# Fitting a nanobody to a helix and a strand edge

How can one binder satisfy hydrophobic side chains, positive charges and exposed backbone groups at once? That is the problem posed by this site on an HTH AsnC-type domain-containing protein from Pseudomonadota, where a helical surface lies beside a β-strand. All structures and binding effects here are computed, not measured.

Target sequence: MNDLDRTDLKILRELAQDGRLGWRELAERINLTLTPTLRRVRRLEEEGYIQGYAARLDEGRLAGRMIAFVSVTLASQAEDVISRFEEQIALAPEVMSCFLMTGDADYSLRVVVRDLDDYHQFLTRTLTRIPGVAHIKSSFALKSILQRNAPPL

Starting nanobody: QVQLQESGGGLVQAGSSLRLACAATGSIYSILVMGWYRQAPGKQRGMVAIIYLDGDAEYADSVKGRFTISRDNAKNTVYLQMNSLKPEDTATYYCHAFVLTLRGGDFEAGHYWGQGTQVTVSS

Backbone model:
Amino acid sequence: MNDLDRTDLKILRELAQDGRLGWRELAERINLTLTPTLRRVRRLEEEGYIQGYAARLDEGRLAGRMIAFVSVTLASQAEDVISRFEEQIALAPEVMSCFLMTGDADYSLRVVVRDLDDYHQFLTRTLTRIPGVAHIKSSFALKSILQRNAPPL
Amino acid sequence: QVQLQESGGGLVQAGSSLRLACAATGSIYSILVMGWYRQAPGKQRGMVAIIYLDGDAEYADSVKGRFTISRDNAKNTVYLQMNSLKPEDTATYYCHAFVLTLRGGDFEAGHYWGQGTQVTVSS
């Protein structure tokens, strides 16, 4: 954080909004010429502040409009049970995020499916087949209010 | 809220057959997995056979070819047909289910166990 100056932060803000900006247009927006702009962008990429560029996709139209927040409790905290669960979750394309949690449940997942039948198949084919899953509790999002793609800059 | 009731256990001679049944009752949305575990004195409870909602089944090596698991989803009931019984099959057999329930708008899945039914196979 202390390695970034105001111009670096402007670059990050601009690219977070439009990663397809041409270098000349980016330079105009940050009040630099082309060469110093490109040097800064490449350094931000090399240092890992920019981890890559990807299209923002319409999750609802492409994957499904039903979002389940799924709490999972494992039967034990043994390292092999944890590792096995995390490996299997990583293979499930319906799982958009997975967090190890403090509190009562062990994991919280954001799962995107098309409908209740699809959700039911996800439980049957993925979660119930992972050894050590003791309890599942799912709530469905009624409305998506806010989902940011970039951190505050 | 979910209860499992076993039936069909008993004392039989080696080589005989038994059919176990387990009915699930209560607030059930679906049963994701049903099956049978067994425990002999001094041993850990072990899986005998389980059957998933789609009909896919798994068996312990010690019972493959002799035991057949099936389920009737309309009755929330699982059956274990046990053929060619051996004295080694003597155990308390527990019905198990991983049951999805709907409470207050949330889906919950958890494990439920029956009381157990004794199967004794004499030589």
């Amino acid at each position: 954080m202390n390695d970034l100056d105001r111009t670096d932060l402007k670059i990050l803000r601009e690219l977070a909004q439009d990663g397809r900006l041409g270098w000349r247009e980016l330079a105009e927006r940050i009040n630099l010429t082309l060469t110093p702009t490109l040097r800064r962008v490449r350094r931000l990429e090399e240092e890992g502040y920019i981890q890559g560029y990807a299209a923002r996709l319409d999750e609802g139209r492409l994957a499904g409009r039903m979002i389940a927040f799924v709490s999972v409790t494992l039967a034990s905290q043994a390292e092999d049970v944890i590792s096995r669960f995390e490996e299997q979750i990583a293979l499930a394309p319906e799982v958009m995020s997975c967090f190890l949690m403090t509190g009562d449940a062990d994991y919280s997942l954001r799962v995107v499916v098309r409908d209740l039948d699809d959700y039911h198949q996800f439980l049957t084919r993925t979660l119930t087949r992972i050894p050590g899953v003791a309890h599942i509790k799912s709530s469905f999002a009624l409305k998506s209010i806010l989902q940011r793609n970039a951190p505050p800059l | 809220q979910v209860q499992l009731q076993e039936s069909g256990g008993g004392l039989v001679q080696a080589g005989s057959s038994l059919r176990l049944a387990c009915a699930a009752t209560g607030s059930i949305y679906s049963i994701l997995v049903m099956g049978w575990y067994r425990q002999a004195p001094g041993k850990q409870r072990g899986m005998v056979a389980i059957i998933y909602l789609d009909g896919d089944a798994e068996y312990a090596d010690s019972v493959k070819g002799r035991f057949t698991i099936s389920r009737d989803n309309a009755k929330n009931t699982v059956y274990l047909q046990m053929n060619s019984l051996k004295p080694e099959d003597t155990a308390t057999y527990y019905c198990h289910a991983f049951v999805l329930t709907l409470r207050g708008g949330d889906f919950e899945a958890g494990h439920y166990w029956g009381q157990g039914t004794q199967v004794t196979v004499s030589s």

Numbering runs sequentially along each chain and follows no antibody scheme. Below, residues numbered 116 to 140 are the target's, and all others are the nanobody's. The CDR1 and CDR2 loops face the helical surface, while CDR3 runs along the strand.

## Round 1: G110E

What happens when a CDR3 glycine becomes glutamate?

Prediction: Binding is predicted to strengthen, and G110E enters the parent sequence. Gly110 only grazes the target's Ala134 and His135, whereas Glu110 rests against His135, taking over packing from the nanobody's Glu108. Having a side chain here probably helps cover the strand.

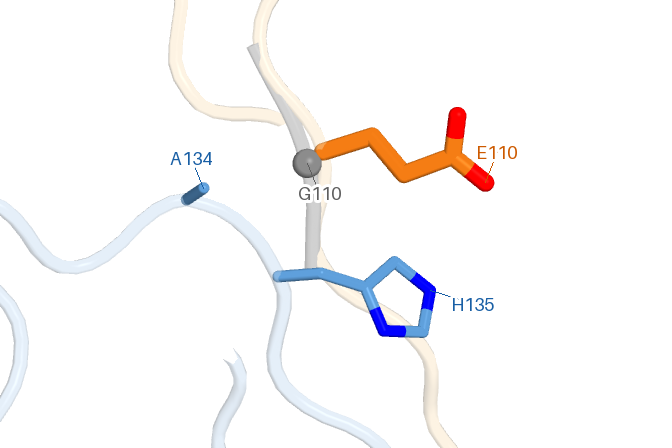
G110E beside target Ala134 and His135, with the old side chain gray, the new one orange and target residues blue. Each close-up shows one of several predicted models, with close polar atoms joined by dashes; the text follows the consensus of the predictions, so the two can differ.

## Round 2: G105Y+F107Y

What do two tyrosines do in CDR3?

Prediction: Predicted affinity holds level, so the parent sequence stays. Tyr105 brushes target Ser138, where glycine has no lasting contact. Tyr107 keeps phenylalanine's contacts with Leu116 and Phe140 and its backbone hydrogen bond to Ser138, but loses Tyr119. The nanobody's Asp106 also stops packing against Ser139.

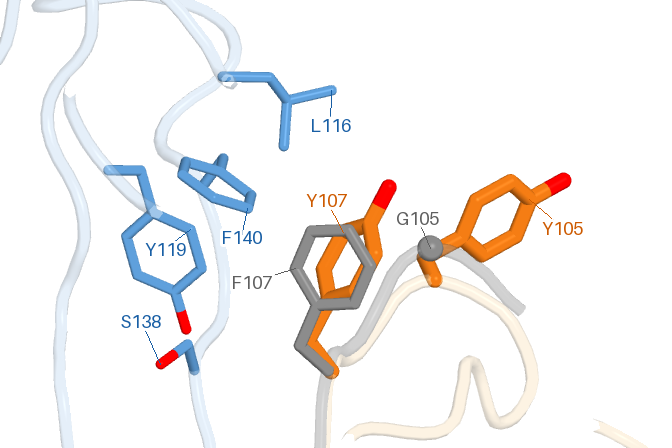
G105Y+F107Y with target Leu116, Tyr119, Ser138 and Phe140.

## Round 3: L32F

How does an aromatic ring compare with leucine in CDR1?

Prediction: Predicted binding is about the same, and the mutation is set aside. Leu32 touches target Leu123 and Thr128. Phe32 adds His120 and Thr124, and the nanobody's Leu53 also reaches Thr124, yet the wider contact brings no clear benefit.

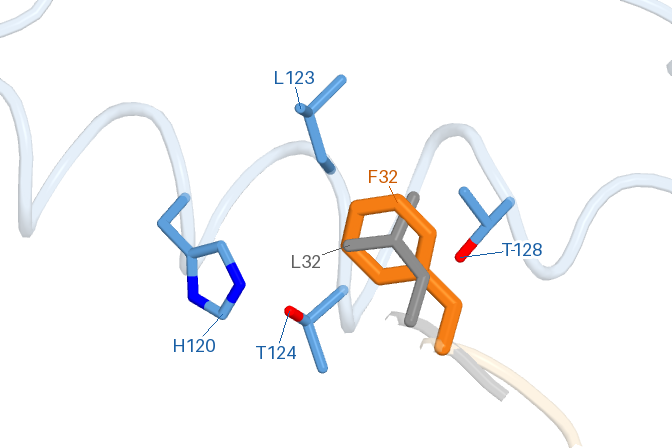
L32F with target His120, Leu123, Thr124 and Thr128.

## Round 4: L32F+Y52F

What if that ring comes with removal of a CDR2 hydroxyl?

Prediction: The pair leaves predicted affinity essentially unchanged and is not kept. Phe32 again spreads across the helix, and Phe52 lies against target Arg129 as tyrosine does, suggesting that the hydroxyl contributes little.

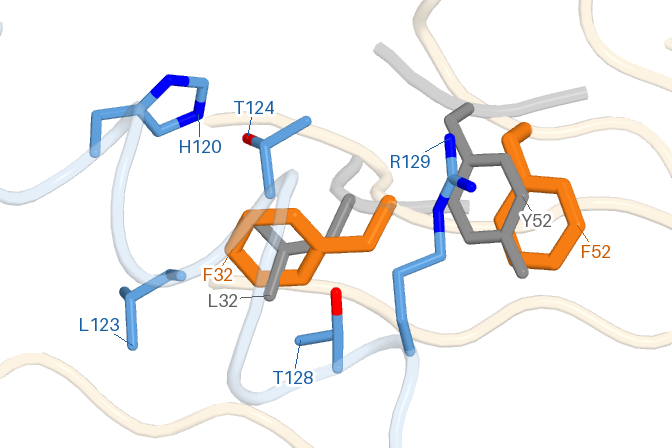
L32F+Y52F with target His120, Leu123, Thr124, Thr128 and Arg129.

## Round 5: F98D

What follows when aspartate replaces a CDR3 phenylalanine?

Prediction: Predicted affinity falls, so Phe98 stays. Its ring sits against target Thr128 and Ile136, while Asp98 scarcely reaches Thr128. A short, charged group probably covers this largely nonpolar patch poorly, and new contacts from Glu108 and Glu110 to His135 do not compensate.

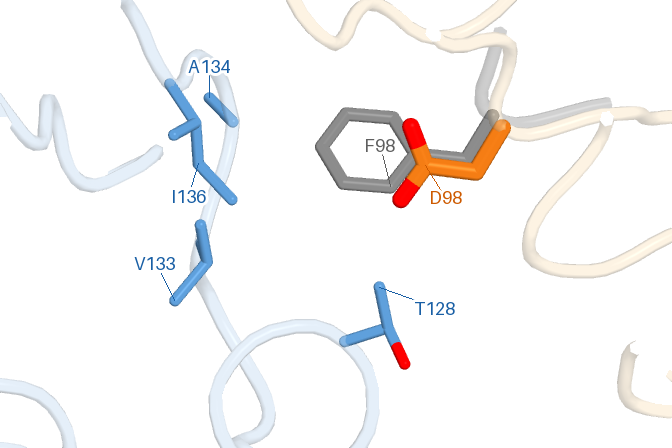
F98D with target Thr128, Val133, Ala134 and Ile136.

## Round 6: L32A+D56G

What comes of trimming side chains in CDR1 and CDR2?

Prediction: There is little change in predicted binding, and the parent sequence stands. Ala32 keeps target Thr128 and trades Leu123 for Thr124, while Gly56 gives up a salt bridge to Arg129. Contacts also shift around the nanobody's Phe98 and Asp106. The bridge may be dispensable because Asp54 also pairs with Arg129.

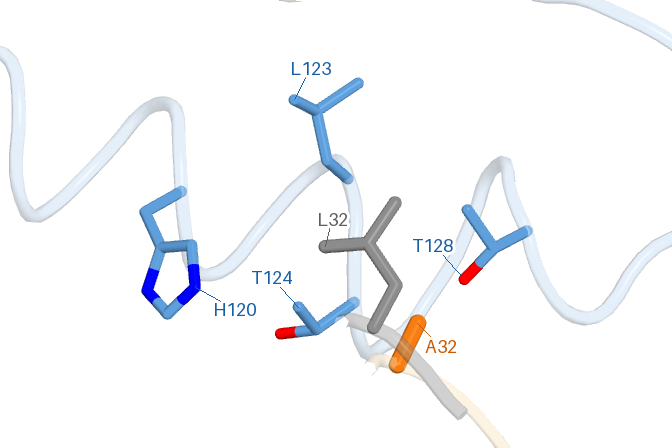
L32A with target His120, Leu123, Thr124 and Thr128.

## Round 7: L32I+F107D

How does isoleucine in CDR1 fare alongside aspartate in CDR3?

Prediction: Predicted binding is far weaker, and both mutations are dropped. In the parent sequence, Leu32 meets Leu123 and Thr128, and Phe107 nestles among Leu116, Tyr119 and Phe140. The variant cannot be placed reliably, so its contacts are unknown. Charge in that hydrophobic cluster is a plausible cause, though the mutations are not tested separately.

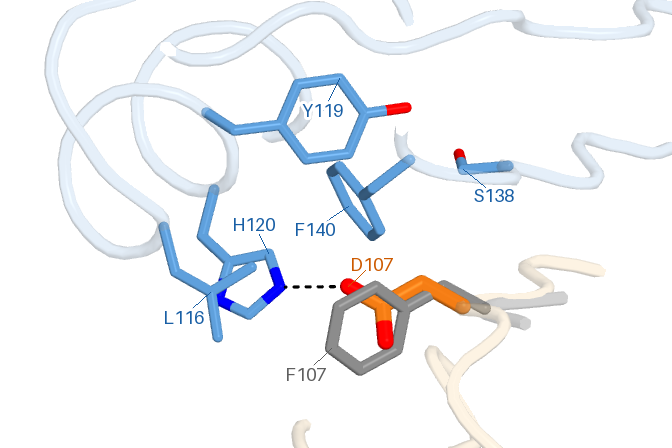
F107D with target Leu116, Tyr119, His120, Ser138 and Phe140.

## Round 8: E58D

Does the length of this CDR2 acid matter?

Prediction: Predicted affinity hardly moves, and Glu58 remains. Glutamate only skims target Arg129 and aspartate makes no persistent contact, so there seems little to lose at this peripheral position.

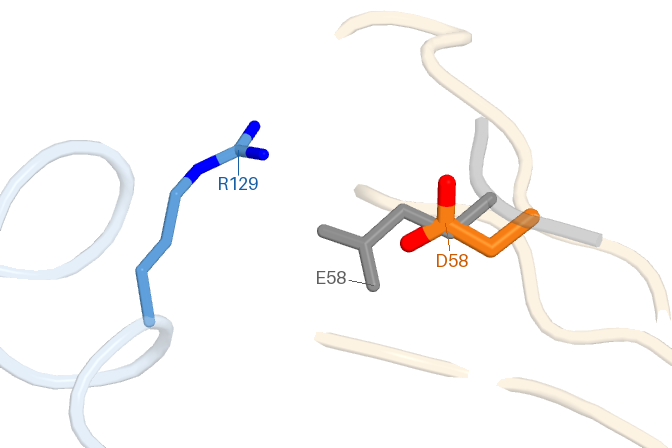
E58D with target Arg129.

## Round 9: E110S

What does serine do in place of the CDR3 glutamate at 110?

Prediction: The two give similar predicted binding, so Glu110 stays. Ser110 hydrogen-bonds to target His135 instead of packing against it. The nanobody's Glu108 makes the opposite switch, and Ala109 gains a backbone hydrogen bond to that histidine. Engaging His135 appears to matter more than carrying a charge at 110.

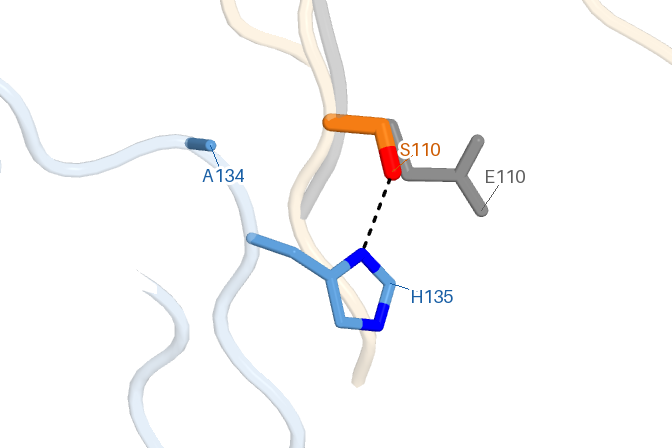
E110S with target Ala134 and His135.

## Round 10: F107V

How does valine compare with phenylalanine at CDR3 position 107?

Prediction: The mutation is predicted to impair binding severely and is discarded. Val107 retains the backbone bond to Ser138 and contact with Phe140, but loses Leu116 and Tyr119. Hydrophobic character alone seems insufficient: the side chain probably needs enough reach to span strand and helix.

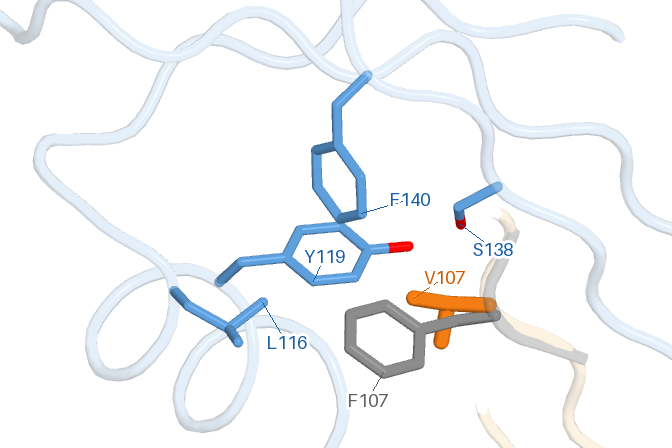
F107V with target Leu116, Tyr119, Ser138 and Phe140.

## Round 11: S30T+Y52Q

What is the effect of polar replacements in CDR1 and CDR2?

Prediction: Predicted affinity stays about where it is, as does the parent sequence. Thr30 preserves serine's hydrogen bond to target His120. Gln52 still lies against Arg129 and adds a hydrogen bond to Thr128, so a ring seems optional at 52.

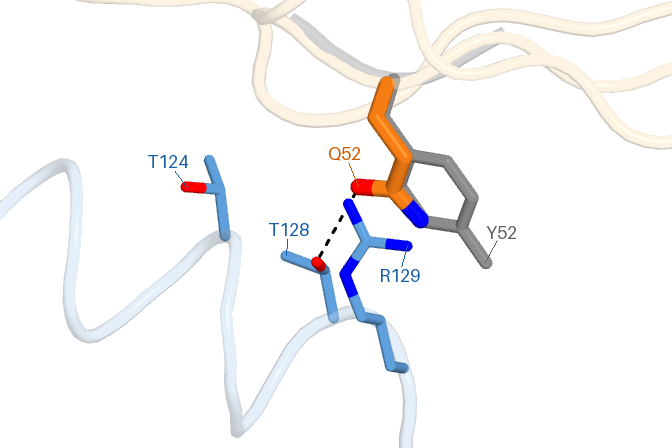
Y52Q with target Thr124, Thr128 and Arg129.

## Round 12: F98Y+G105L

What if CDR3 takes on a hydroxyl and a leucine?

Prediction: Predicted affinity falls sharply, and neither mutation is kept. Tyr98 holds on to target Thr128 but loses Ile136, while Leu105 makes only glancing contact with Phe140. The hydroxyl may suit the nonpolar patch poorly, or the loop may resist leucine in place of glycine. This pair cannot distinguish the two explanations.

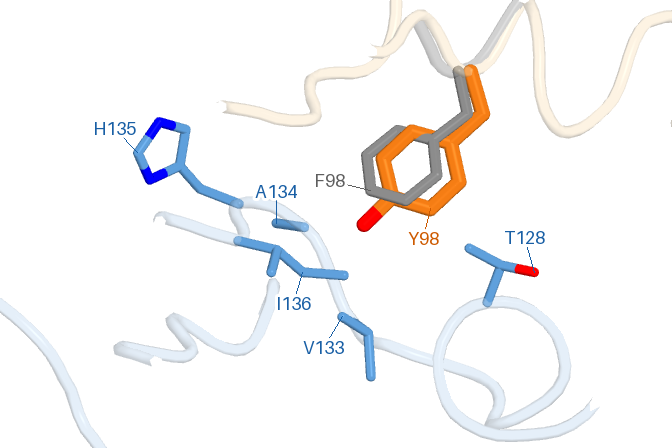
F98Y with target Thr128, Val133, Ala134, His135 and Ile136.

## Round 13: L32F+F107W

How do larger, aromatic side chains fare in both CDR1 and CDR3?

Prediction: Together they are predicted to improve binding, and both join the parent sequence. Trp107 keeps phenylalanine's contacts and extends to target His120 and Leu123. Phe32 adds His120 and Thr124, while the nanobody's Leu100 leaves Leu123. Since L32F alone is neutral, the gain probably comes from tryptophan filling the hydrophobic surface more fully, perhaps with help from Phe32.

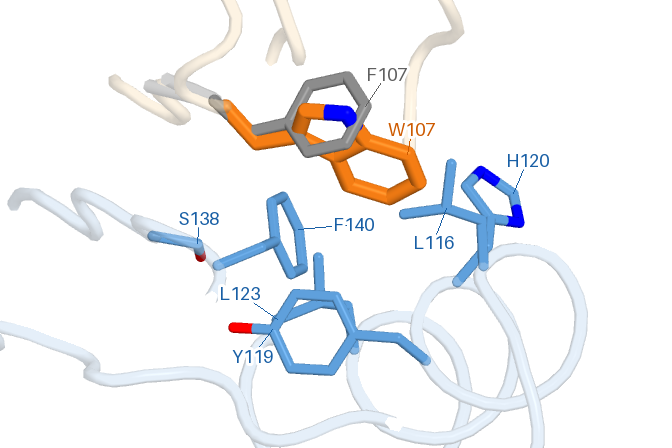
F107W with target Leu116, Tyr119, His120, Leu123, Ser138 and Phe140.

## Round 14: F98D+E110L

What happens when CDR3 gains an acid at 98 and exchanges one for leucine at 110?

Prediction: The pair is predicted to weaken binding greatly and is not adopted. In the parent sequence, Phe98 covers target Thr128, Val133 and Ile136, and Glu110 meets His135. No dependable arrangement emerges for the variant. The loss is consistent with F98D alone, but leucine's share is unknown.

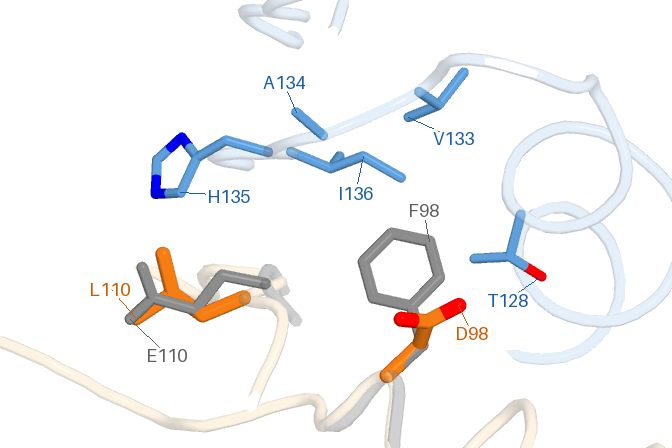
F98D+E110L laid onto the parent sequence's pose, with target Thr128, Val133, Ala134, His135 and Ile136.

## Round 15: D106E+E108Y

What do a longer acid and a tyrosine do along CDR3?

Prediction: Predicted affinity rises, and both mutations are carried forward. Glu106 preserves the salt bridge to target Lys137 and the hydrogen bond to Ser139, though it no longer packs against the lysine. Tyr108 exchanges glutamate's hydrogen bond to His135 for packing and still touches Lys137, while Glu110 gains a hydrogen bond to His135. The ring may cover the histidine and the lysine's hydrocarbon stem well, but neither mutation can be credited alone.

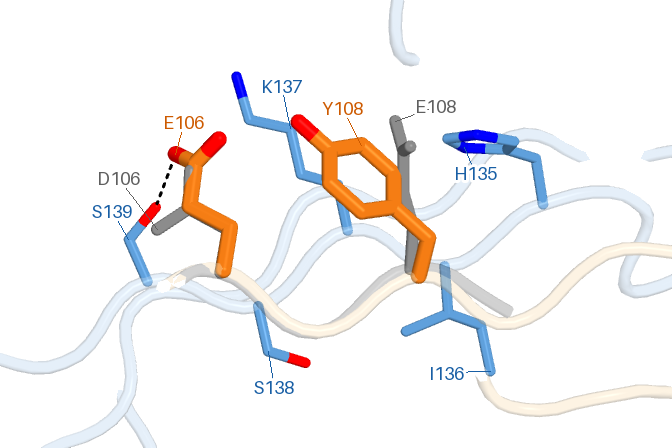
D106E+E108Y with target His135, Ile136, Lys137, Ser138 and Ser139.

## What does this target want from a binder?

The best design overall carries L32F+D106E+F107W+E108Y+G110E. Its interface is modelled with confidence, and its predicted binding is far stronger than the starting nanobody's.

Final sequence: QVQLQESGGGLVQAGSSLRLACAATGSIYSIFVMGWYRQAPGKQRGMVAIIYLDGDAEYADSVKGRFTISRDNAKNTVYLQMNSLKPEDTATYYCHAFVLTLRGGEWYAEHYWGQGTQVTVSS

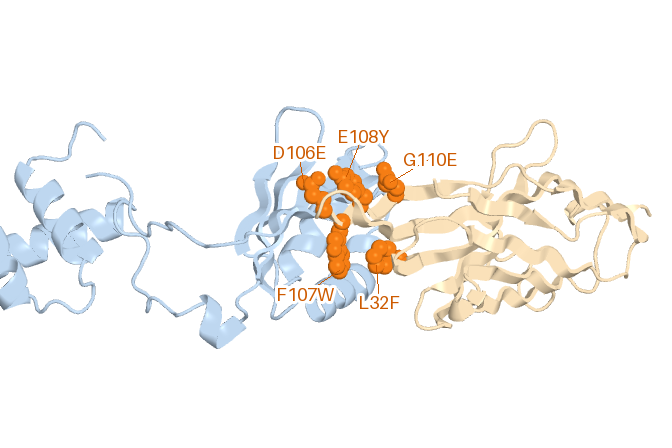
The final complex, with the target pale blue, the nanobody pale orange and side chains that differ from the start as orange spheres.

The predictions favor a CDR3 that pairs its backbone with target Ile136 and Ser138 and supplies two hydrophobic anchors: a large aromatic at 107, preferably tryptophan as tested with Phe32, and phenylalanine at 98. Along the strand, they favor an acid at 106 for Lys137 together with tyrosine at 108, and a side chain at 110, such as glutamate or serine, that engages His135.

Nanobody positions 30, 32, 52, 56 and 58 appear more tolerant, and extra contacts there need not raise predicted affinity. The changes to avoid are shrinking or charging either anchor, and the combination F98Y+G105L.